A nanobody against a YdhG-like domain

The site on this YdhG-like domain-containing protein from Alphaproteobacteria is chemically mixed. Aromatic rings and methionines lie among glutamines, basic side chains and backbone groups, so a binder has to cover greasy surface while replacing the hydrogen bonds that polar atoms otherwise make with water.

Target sequence: MVQSKAADVDTFLADADPARRPWLEKLRQMVRTNLPGHVEGMQWGMPVYSVDGKAIIAFASQKQYVSIYLTGVTIPPQHEEAWSKLDHGKGCVRFRKAEKIEFDLLAAILRDGVKA

Starting nanobody: QVQLVESGGGLVQAGASLRLSCAASGSSLSSGIINIGWYRQAPGKQRELVAAIDSAMGTINYADSVKGRFTISRDRAKNMVYLQMNSLKPEDTAVYYCNFIVIDEHGLDESWGQGTQVTVSS

Modelled complex:
């Protein structure tokens, strides 16, 4: 497990693997666009996005994949089939190739699935 | 999976001290632990944060109601977490729970202990 020592997300991205950085930047922007009222910060050695003090989504650049943690999201029923085809676990999804991140699906899950 | 067992609760008078302990065990214990906390729940109330250690960032947070009176600490070698509670007040009466968050490349797992009762009489 990779834990960043960066103090902010700008530094986290500047330190990222150059091959992954454009996709991590796109991931950052997707989260920020689809999570109104968010606070962005570094927690747990990774970017974490919170609403009203509750962590909703976080992501990390692991050695062999990008991990996305859905800490405050329930997968909506209309997205369950697409979700089931991803490499996922308990409240997380993994993408071995950052260019294959399902940005549109994840955006829809954020819009529809944030827990109150 | 991490298992947590709290101890050290009891009945004390206002102004007294108690030290709570949380013994942690399990297969994921030495890696992946990202957050360690103490929470409490009084009858009829929601569970609330008391103190937490963010292990990755090295920061400690306390609820305002306990700042200056309570201290969270960790003994990594013994896999123990402690909550030193000084100057106890009747409003500190609650069941106290230890909590670990484990985040790794496979997912997020949150573990809770069974709780230990702290009762502070006036």
């Amino acid at each position: 497990m990779v834990q960043s020592k960066a103090a902010d997300v700008d530094t986290f991205l500047a330190d990222a693997d150059p091959a992954r950085r454009p996709w991590l930047e796109k991931l950052r922007q997707m989260v920020r666009t689809n999570l109104p009222g968010h606070v962005e910060g570094m927690q747990w050695g990774m970017p974490v996005y919170s609403v009203d003090g509750k962590a909703i989504i976080a992501f990390a650049s692991q050695k062999q994949y990008v991990s996305i943690y859905l800490t405050g999201v329930t997968i909506p029923p209309q997205h369950e089939e697409a979700w089931s085809k991803l490499d996922h676990g308990k409240g997380c999804v993994r993408f071995r190739k950052a260019e294959k991140i399902e940005f549109d699906l994840l955006a829809a899950i954020l819009r529809d699935g944030v827990k109150a | 999976q991490v298992q947590l067992v709290e101890s050290g609760g009891g009945l004390v008078q206002a102004g007294a001290s108690l030290r709570l302990s949380c013994a942690a065990s399990g297969s994921s214990l030495s890696s992946g632990i990202i957050n360690i906390g103490w929470y409490r729940q009084a009858p009829g109330k929601q569970r609330e944060l008391v103190a937490a250690i963010d292990s990755a960032m090295g920061t400690i947070n306390y609820a305002d109601s306990v700042k200056g009176r309570f201290t969270i600490s960790r003994d990594r070698a013994k896999n123990m977490v402690y909550l030193q509670m000084n100057s106890l007040k009747p409003e500190d009466t609650a069941v106290y729970y230890c909590n670990f968050i484990v985040i790794d490349e496979h997912g997020l797992d949150e573990s809770w202990g069974q709780g230990t009762q702290v009762t502070v009489s006036s």

Numbering is sequential along each chain and follows no antibody scheme. Structures and outcomes alike come from comparing computed models, and nothing is measured.

At the start, binder Ile34 in CDR1 and Ala56 in CDR2 rest against target Gln3 and Trp44, and Asp54 in CDR2 hydrogen-bonds to the Trp44 backbone. CDR3 reaches target Trp44, Tyr69, Thr71 and Lys90. All swaps are in the binder, and each candidate is compared with the parent sequence, the best design up to that point.

Glu105Ile — predicted call: no real difference. This CDR3 glutamate only grazes target Tyr65 and Arg94. Isoleucine hydrogen-bonds to Arg94 through its backbone, which needs no particular side chain, and makes no lasting hydrophobic contact. The parent sequence keeps Glu105.

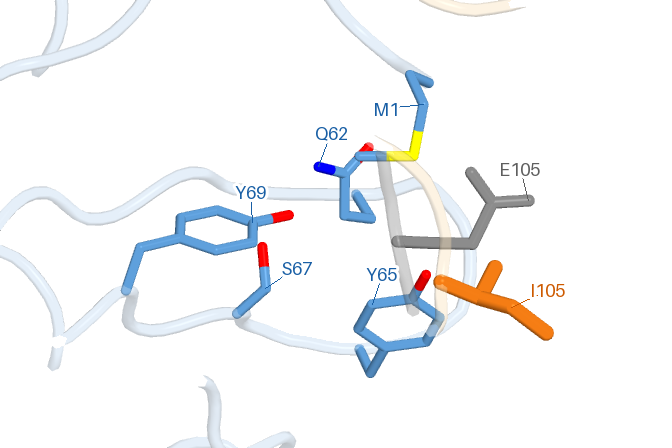
Glu105Ile near target Tyr65 and Tyr69, with the old side chain gray, the new one orange and target residues blue, as in all close-ups. The close-ups each come from a single predicted structure, whose polar contacts are dashed; some don't hold up in repeat predictions, and the text doesn't count them.

Adding Ile33Thr to the binder should make binding tighter. Neither residue at this CDR1 position holds a persistent contact with the target, but nearby binder Asn35 now leans on target Trp44. The smaller, more polar side chain may help the loop settle, although the contacts do not establish a cause. Thr33 enters the parent sequence.

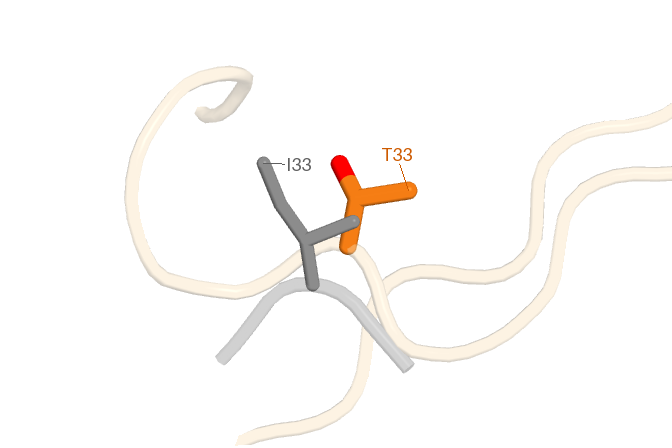
Ile33Thr, with no target residue close enough to be drawn.

With Ile101Val and Glu110Ile introduced in CDR3, predicted affinity falls. Valine still meets target Trp44, with one carbon fewer, and Ile110 reaches target Thr71 where glutamate had no regular partner. However, binder Asp54 stops lying against Trp44, Met57 leaves target Gln43, and Leu108 loses its backbone hydrogen bond to target Lys90. These losses may outweigh the new contact, and both swaps are dropped.

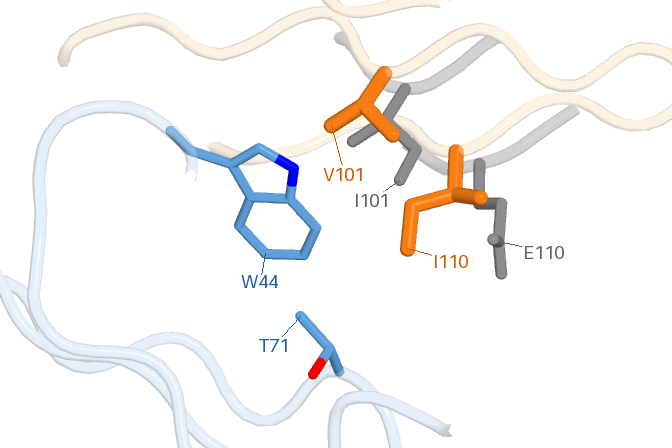
Ile101Val and Glu110Ile with target Trp44 and Thr71.

Ala56Gln and Asp109Trp on the binder: predicted binding is far down against the parent sequence. In CDR2, glutamine keeps alanine's contact with target Trp44 but not with Gln3. In CDR3, tryptophan gives up the salt bridge to target Lys90 and finds no replacement. Binder Asn35 and Asp54 also lose their hold on Trp44, including the hydrogen bond to its backbone. Crowding by the longer glutamine is plausible, but neither swap is tested alone, and neither is kept.

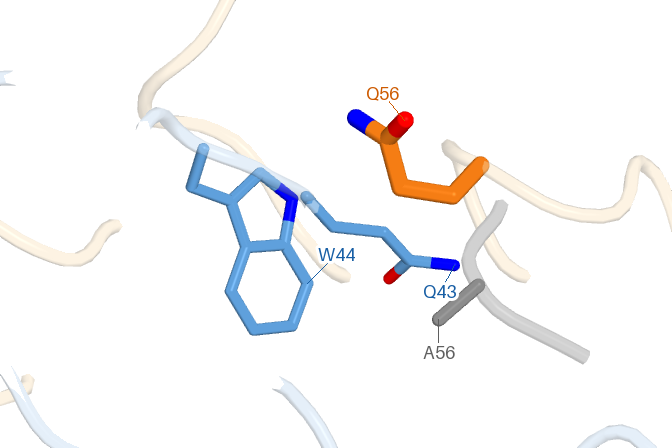
Ala56Gln beside target Gln43 and Trp44, with the old binder laid onto the new pose.

The combination of Asn35Gln, Glu105Asp and His106Tyr is a predicted loss for binding. Gln35 only brushes target Trp44, where asparagine sat against it. Asp105 still hydrogen-bonds to target Tyr65 and Arg94 but lacks glutamate's close fit against Tyr65, while Tyr106 gains backbone hydrogen bonds with target Lys90 and Gly91. Binder Met57, Ile103 and Leu108 lose contact with target Gln43, Trp44 and Tyr69, respectively. The added bonds apparently fail to repay the poorer packing, and the parent sequence stands.

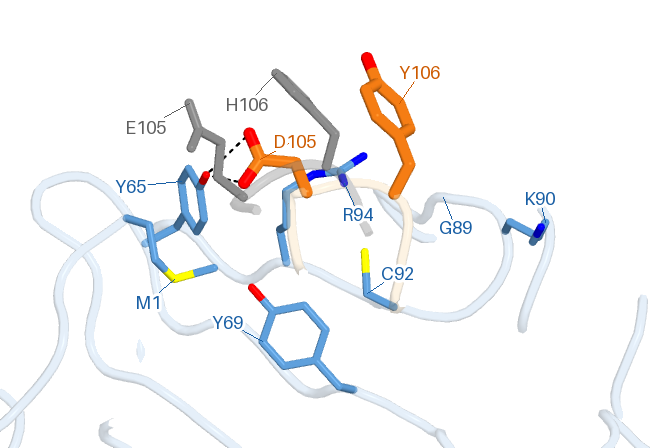
Glu105Asp and His106Tyr with target Tyr65, Gly89, Lys90 and Arg94.

Asp104Asn with Asp109Asn — predicted call: about the same. Both CDR3 swaps turn a carboxylate into a neutral amide. Position 104 loses its backbone hydrogen bond to target Tyr69, and the salt bridge from position 109 to target Lys90 fades to a glancing contact. That ion pair seems to be worth little, as is common where water competes for the charges. The swaps are not kept.

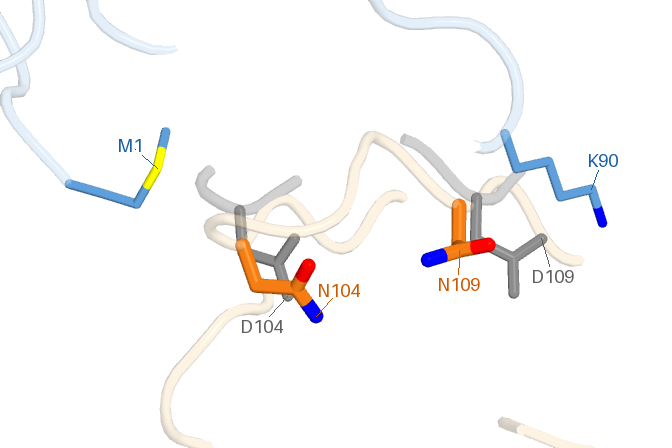
Asp104Asn and Asp109Asn with target Met1 and Lys90.

Adding Asp54Phe and His106Ala should make binding much weaker. The candidate has no reliable predicted placement, so its contacts cannot be read. Phenylalanine cannot reproduce the aspartate's hydrogen bond to the target Trp44 backbone, whereas the histidine only skims target Gly89, Lys90, Cys92 and Arg94. Position 54 is therefore the likelier cause, though the pair does not prove it. Both are discarded.

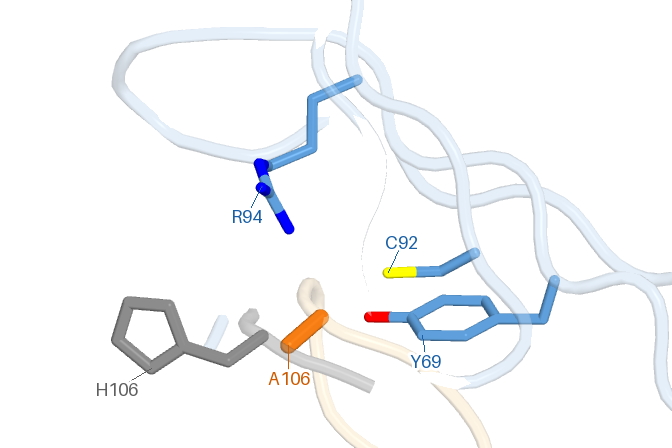
His106Ala near target Tyr69, Cys92 and Arg94, with the variant laid onto the earlier design's pose.

With Gly107His introduced, predicted affinity holds roughly steady. The CDR3 glycine hardly meets target Tyr69, Lys90 and Cys92, while histidine lies against Lys90. Binder Glu105 also gains contact with target Met1, and His106 a hydrogen bond to target Arg94. There is evidently room for a ring, but the contacts do not explain why it brings no gain. Gly107 stays.

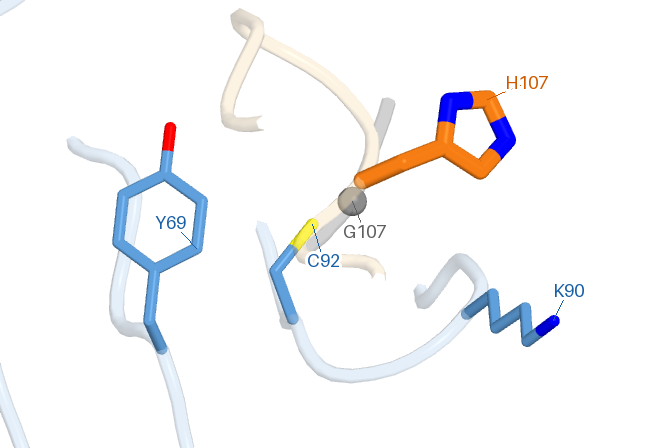
Gly107His with target Tyr69, Lys90 and Cys92.

Asp54Tyr, Gly107Leu and Leu108Tyr on the binder: predicted binding is sharply down, and the docking is too uncertain to interpret. A ring again replaces the aspartate that bonds to target Trp44. The candidate also adds bulk at Gly107 and replaces a leucine nestled among target Trp44, Tyr69 and Thr71. Any of these could contribute, and none is carried forward.

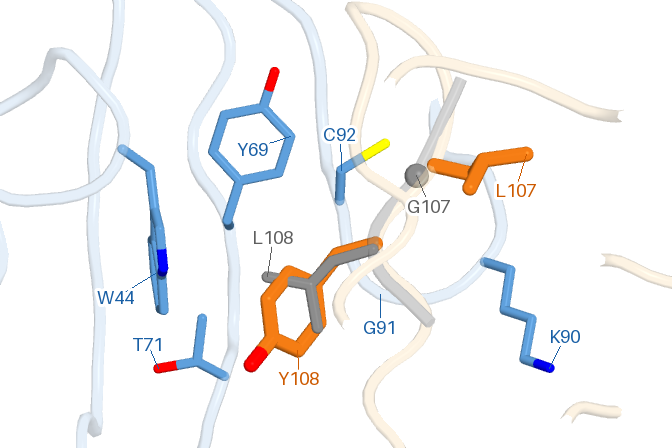
Leu108Tyr and Gly107Leu with target Trp44, Tyr69, Thr71 and Lys90.

Together, Asn35Tyr, Asp104Thr and His106Gln are a predicted gain for binding. Tyrosine extends the CDR1 contact from target Trp44 to Gln43 as well. Thr104 retains the backbone hydrogen bond to target Tyr69, and Gln106 remains as peripheral as histidine. Binder Asp54 no longer lies against Trp44 but still bonds to its backbone. The broad tyrosine ring is an attractive explanation, although no candidate isolates it. All three join the parent sequence.

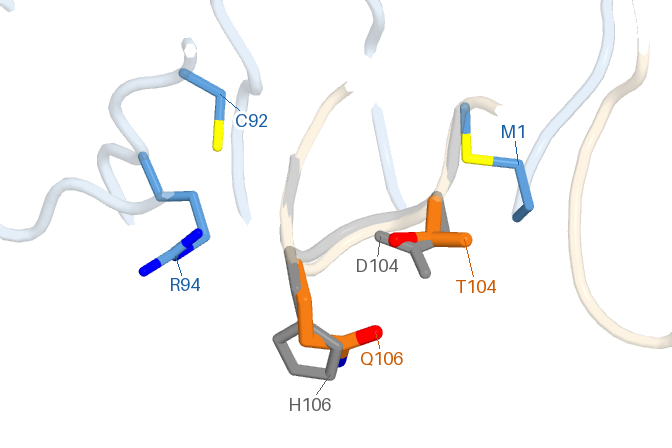
His106Gln and Asp104Thr with target Met1, Cys92 and Arg94.

Leu29Ile, Asp54Asn and Gly107Ser — predicted call: far worse. Position 29 in CDR1 stays clear of the target, and serine at 107 makes the same faint contacts as glycine. Asn54, however, hydrogen-bonds to target Gln3 instead of the Trp44 backbone. Binder Thr33, which touches Trp44 in the current parent sequence, leaves it, as does Ala56, which also loses a backbone bond to target Lys5. New contacts with target Lys5, Met46 and Ser67 apparently do not compensate, and the swaps are dropped.

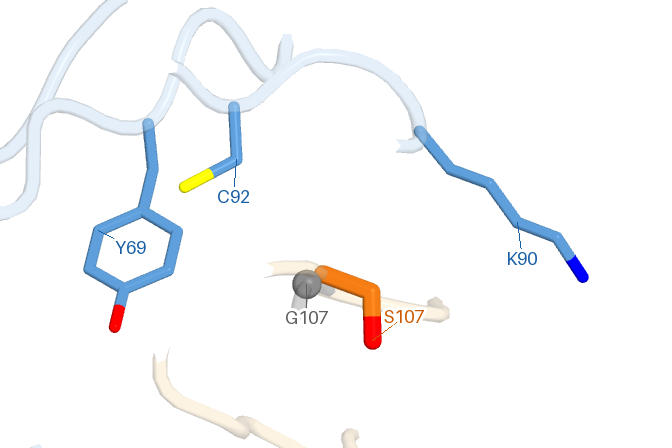
Gly107Ser with target Tyr69, Lys90 and Cys92.

Adding Asp54Asn alone should make binding much weaker. Asparagine again trades the target Trp44 backbone for Gln3, and the binder shifts. Binder Tyr35 picks up hydrogen bonds to both, but Thr33 loses both and Ala56 leaves Gln3. Since aspartate and asparagine are nearly the same size, the carboxylate itself appears to matter, probably as a strong acceptor for the backbone NH. This would also fit the results with phenylalanine and tyrosine. Asp54 stays.

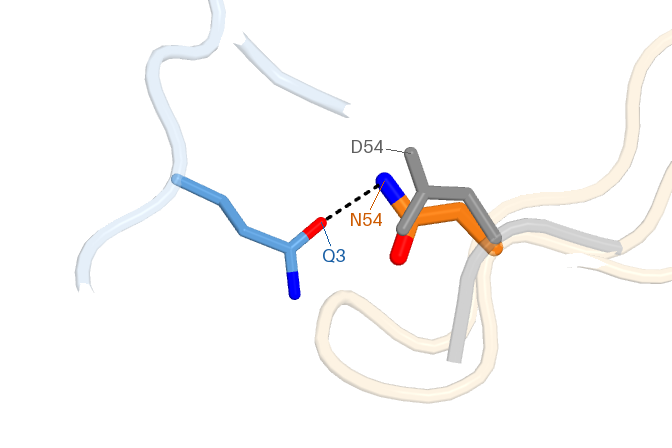
Asp54Asn beside target Gln3, with the old binder laid onto the new pose.

With Leu108Trp and Asp109Trp introduced, predicted affinity rises. Trp108 gives up leucine's contact with target Trp44 but keeps Thr71, covers Gly91 and hydrogen-bonds to the Leu70 backbone, which an indole NH can do and a leucine side chain cannot. Its own backbone adds to the existing bonding with target Lys90. Trp109 replaces the salt bridge by lying against Lys90, whose long side chain suits an aromatic face, and binder Met57 gains target Gly45. The credit belongs to the pair, and both enter the parent sequence. The earlier loss with Asp109Trp may thus reflect its partner swap or its different surroundings.

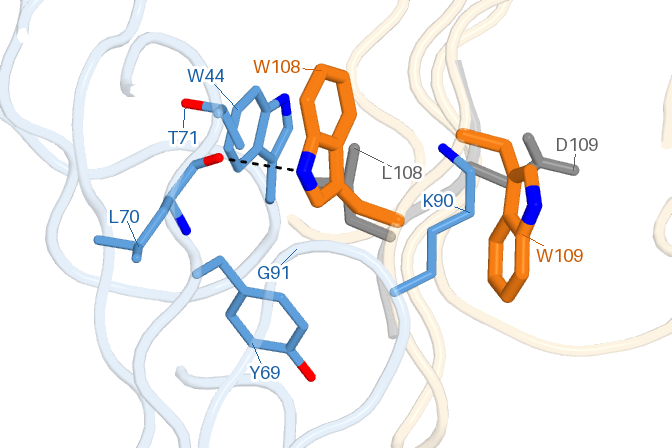
Leu108Trp and Asp109Trp with target Leu70, Thr71, Lys90 and Gly91.

Tyr35Trp and Asp54Asn on the binder: predicted binding is far down. Trp35 keeps target Trp44 but loses Gln43, and Asn54 has no lasting partner. Binder Thr33 comes away from Trp44, and Met57 from target Met42 and Gln43. Because Asp54Asn causes a large predicted loss by itself, this says little about tryptophan at 35. Neither swap is kept.

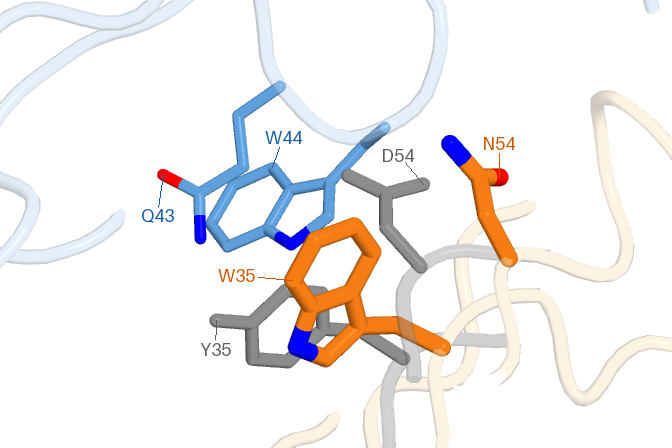
Tyr35Trp and Asp54Asn with target Gln43 and Trp44.

Ala56Val is a predicted loss for binding. Valine retains alanine's contacts with target Gln3 and Trp44 and its backbone hydrogen bond to Lys5. It also reaches target Gly45, which binder Met57 then loses. The branched side chain may crowd a space sized for a methyl group, consistent with the glutamine candidate. Ala56 stays.

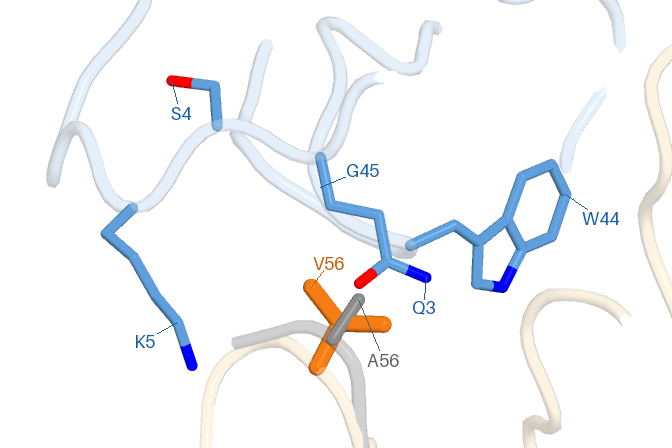
Ala56Val with target Gln3, Lys5, Trp44 and Gly45.

Tyr35Glu with Trp109Phe — predicted call: worse. Glutamate hydrogen-bonds to target Gln43 and Trp44 and still rests on Trp44, but lacks tyrosine's packing against Gln43. Phenylalanine still meets target Lys90, with a smaller ring. Binder Asp54 regains packing against Trp44, while Met57 loses target Gly45 and Trp108 loses a backbone bond to Lys90. Reduced aromatic coverage at either position could be responsible, and both swaps are dropped.

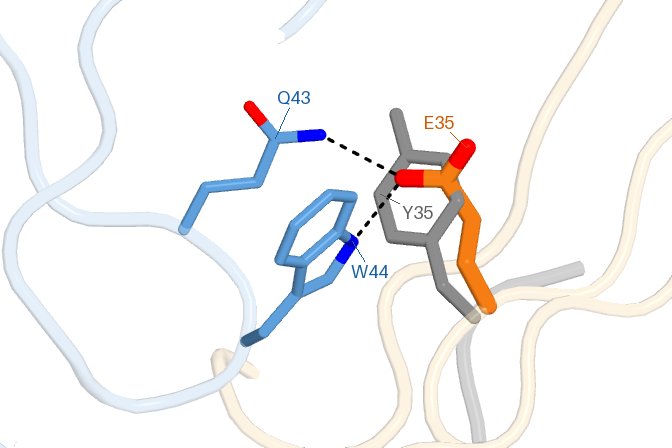
Tyr35Glu with target Gln43 and Trp44.

Adding Asp54Lys and Gln106Asp should make binding much weaker. No dependable arrangement of the complex emerges. In the parent sequence, Asp54 bonds to the target Trp44 backbone and Gln106 pairs backbone to backbone with target Lys90. Lysine reverses the charge at 54 and cannot accept that hydrogen bond, which probably suffices to explain the result and leaves Asp106 unjudged. Neither is kept.

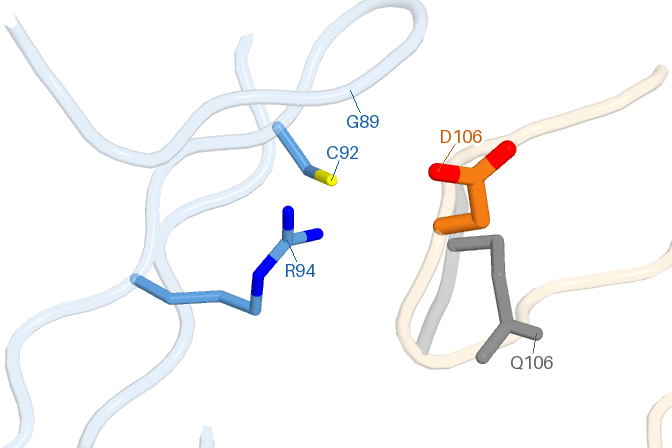
Gln106Asp with target Gly89, Cys92 and Arg94.

The best design overall carries Ile33Thr, Asn35Tyr, Asp104Thr, His106Gln, Leu108Trp and Asp109Trp. Its interface is modelled with confidence, and its predicted binding is far better than that of the starting nanobody.

Final sequence: QVQLVESGGGLVQAGASLRLSCAASGSSLSSGTIYIGWYRQAPGKQRELVAAIDSAMGTINYADSVKGRFTISRDRAKNMVYLQMNSLKPEDTAVYYCNFIVITEQGWWESWGQGTQVTVSS

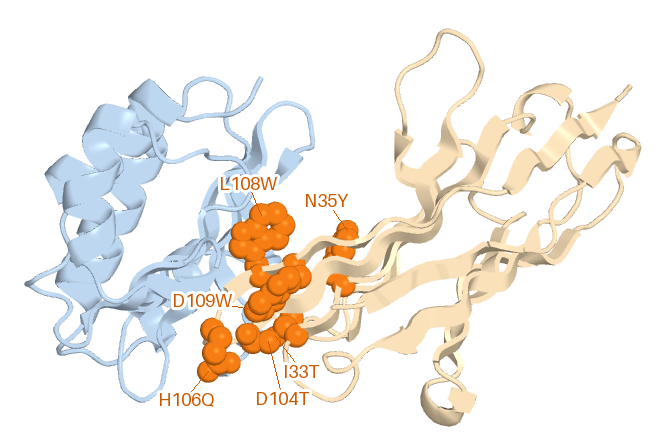
The final complex, with the target pale blue, the binder pale orange and side chains that differ from the start as orange spheres.

The predictions favor a binder that surrounds target Trp44 and bonds to its backbone through aspartate at 54. Every candidate replacing that aspartate fares far worse, even with asparagine. Around it, they favor threonine at 33 and a small alanine at 56. Binder Tyr35, Ile101 and Ile103 supply aromatic and aliphatic cover for Trp44, while Met57 lies across target Met42, Gln43 and Gly45.

Along CDR3, the predictions favor backbone hydrogen bonds from positions 104, 105, 106 and 108 to target Tyr69, Arg94 and Lys90, with some freedom in the side chains from 104 to 107. They prefer a pair of tryptophans at 108 and 109, covering target Thr71, Gly91 and Lys90, to leucine and a salt-bridging aspartate. The changes to avoid are loss of the carboxylate at 54, extra bulk at 56, and new contacts that come at the expense of the existing fit around target Trp44.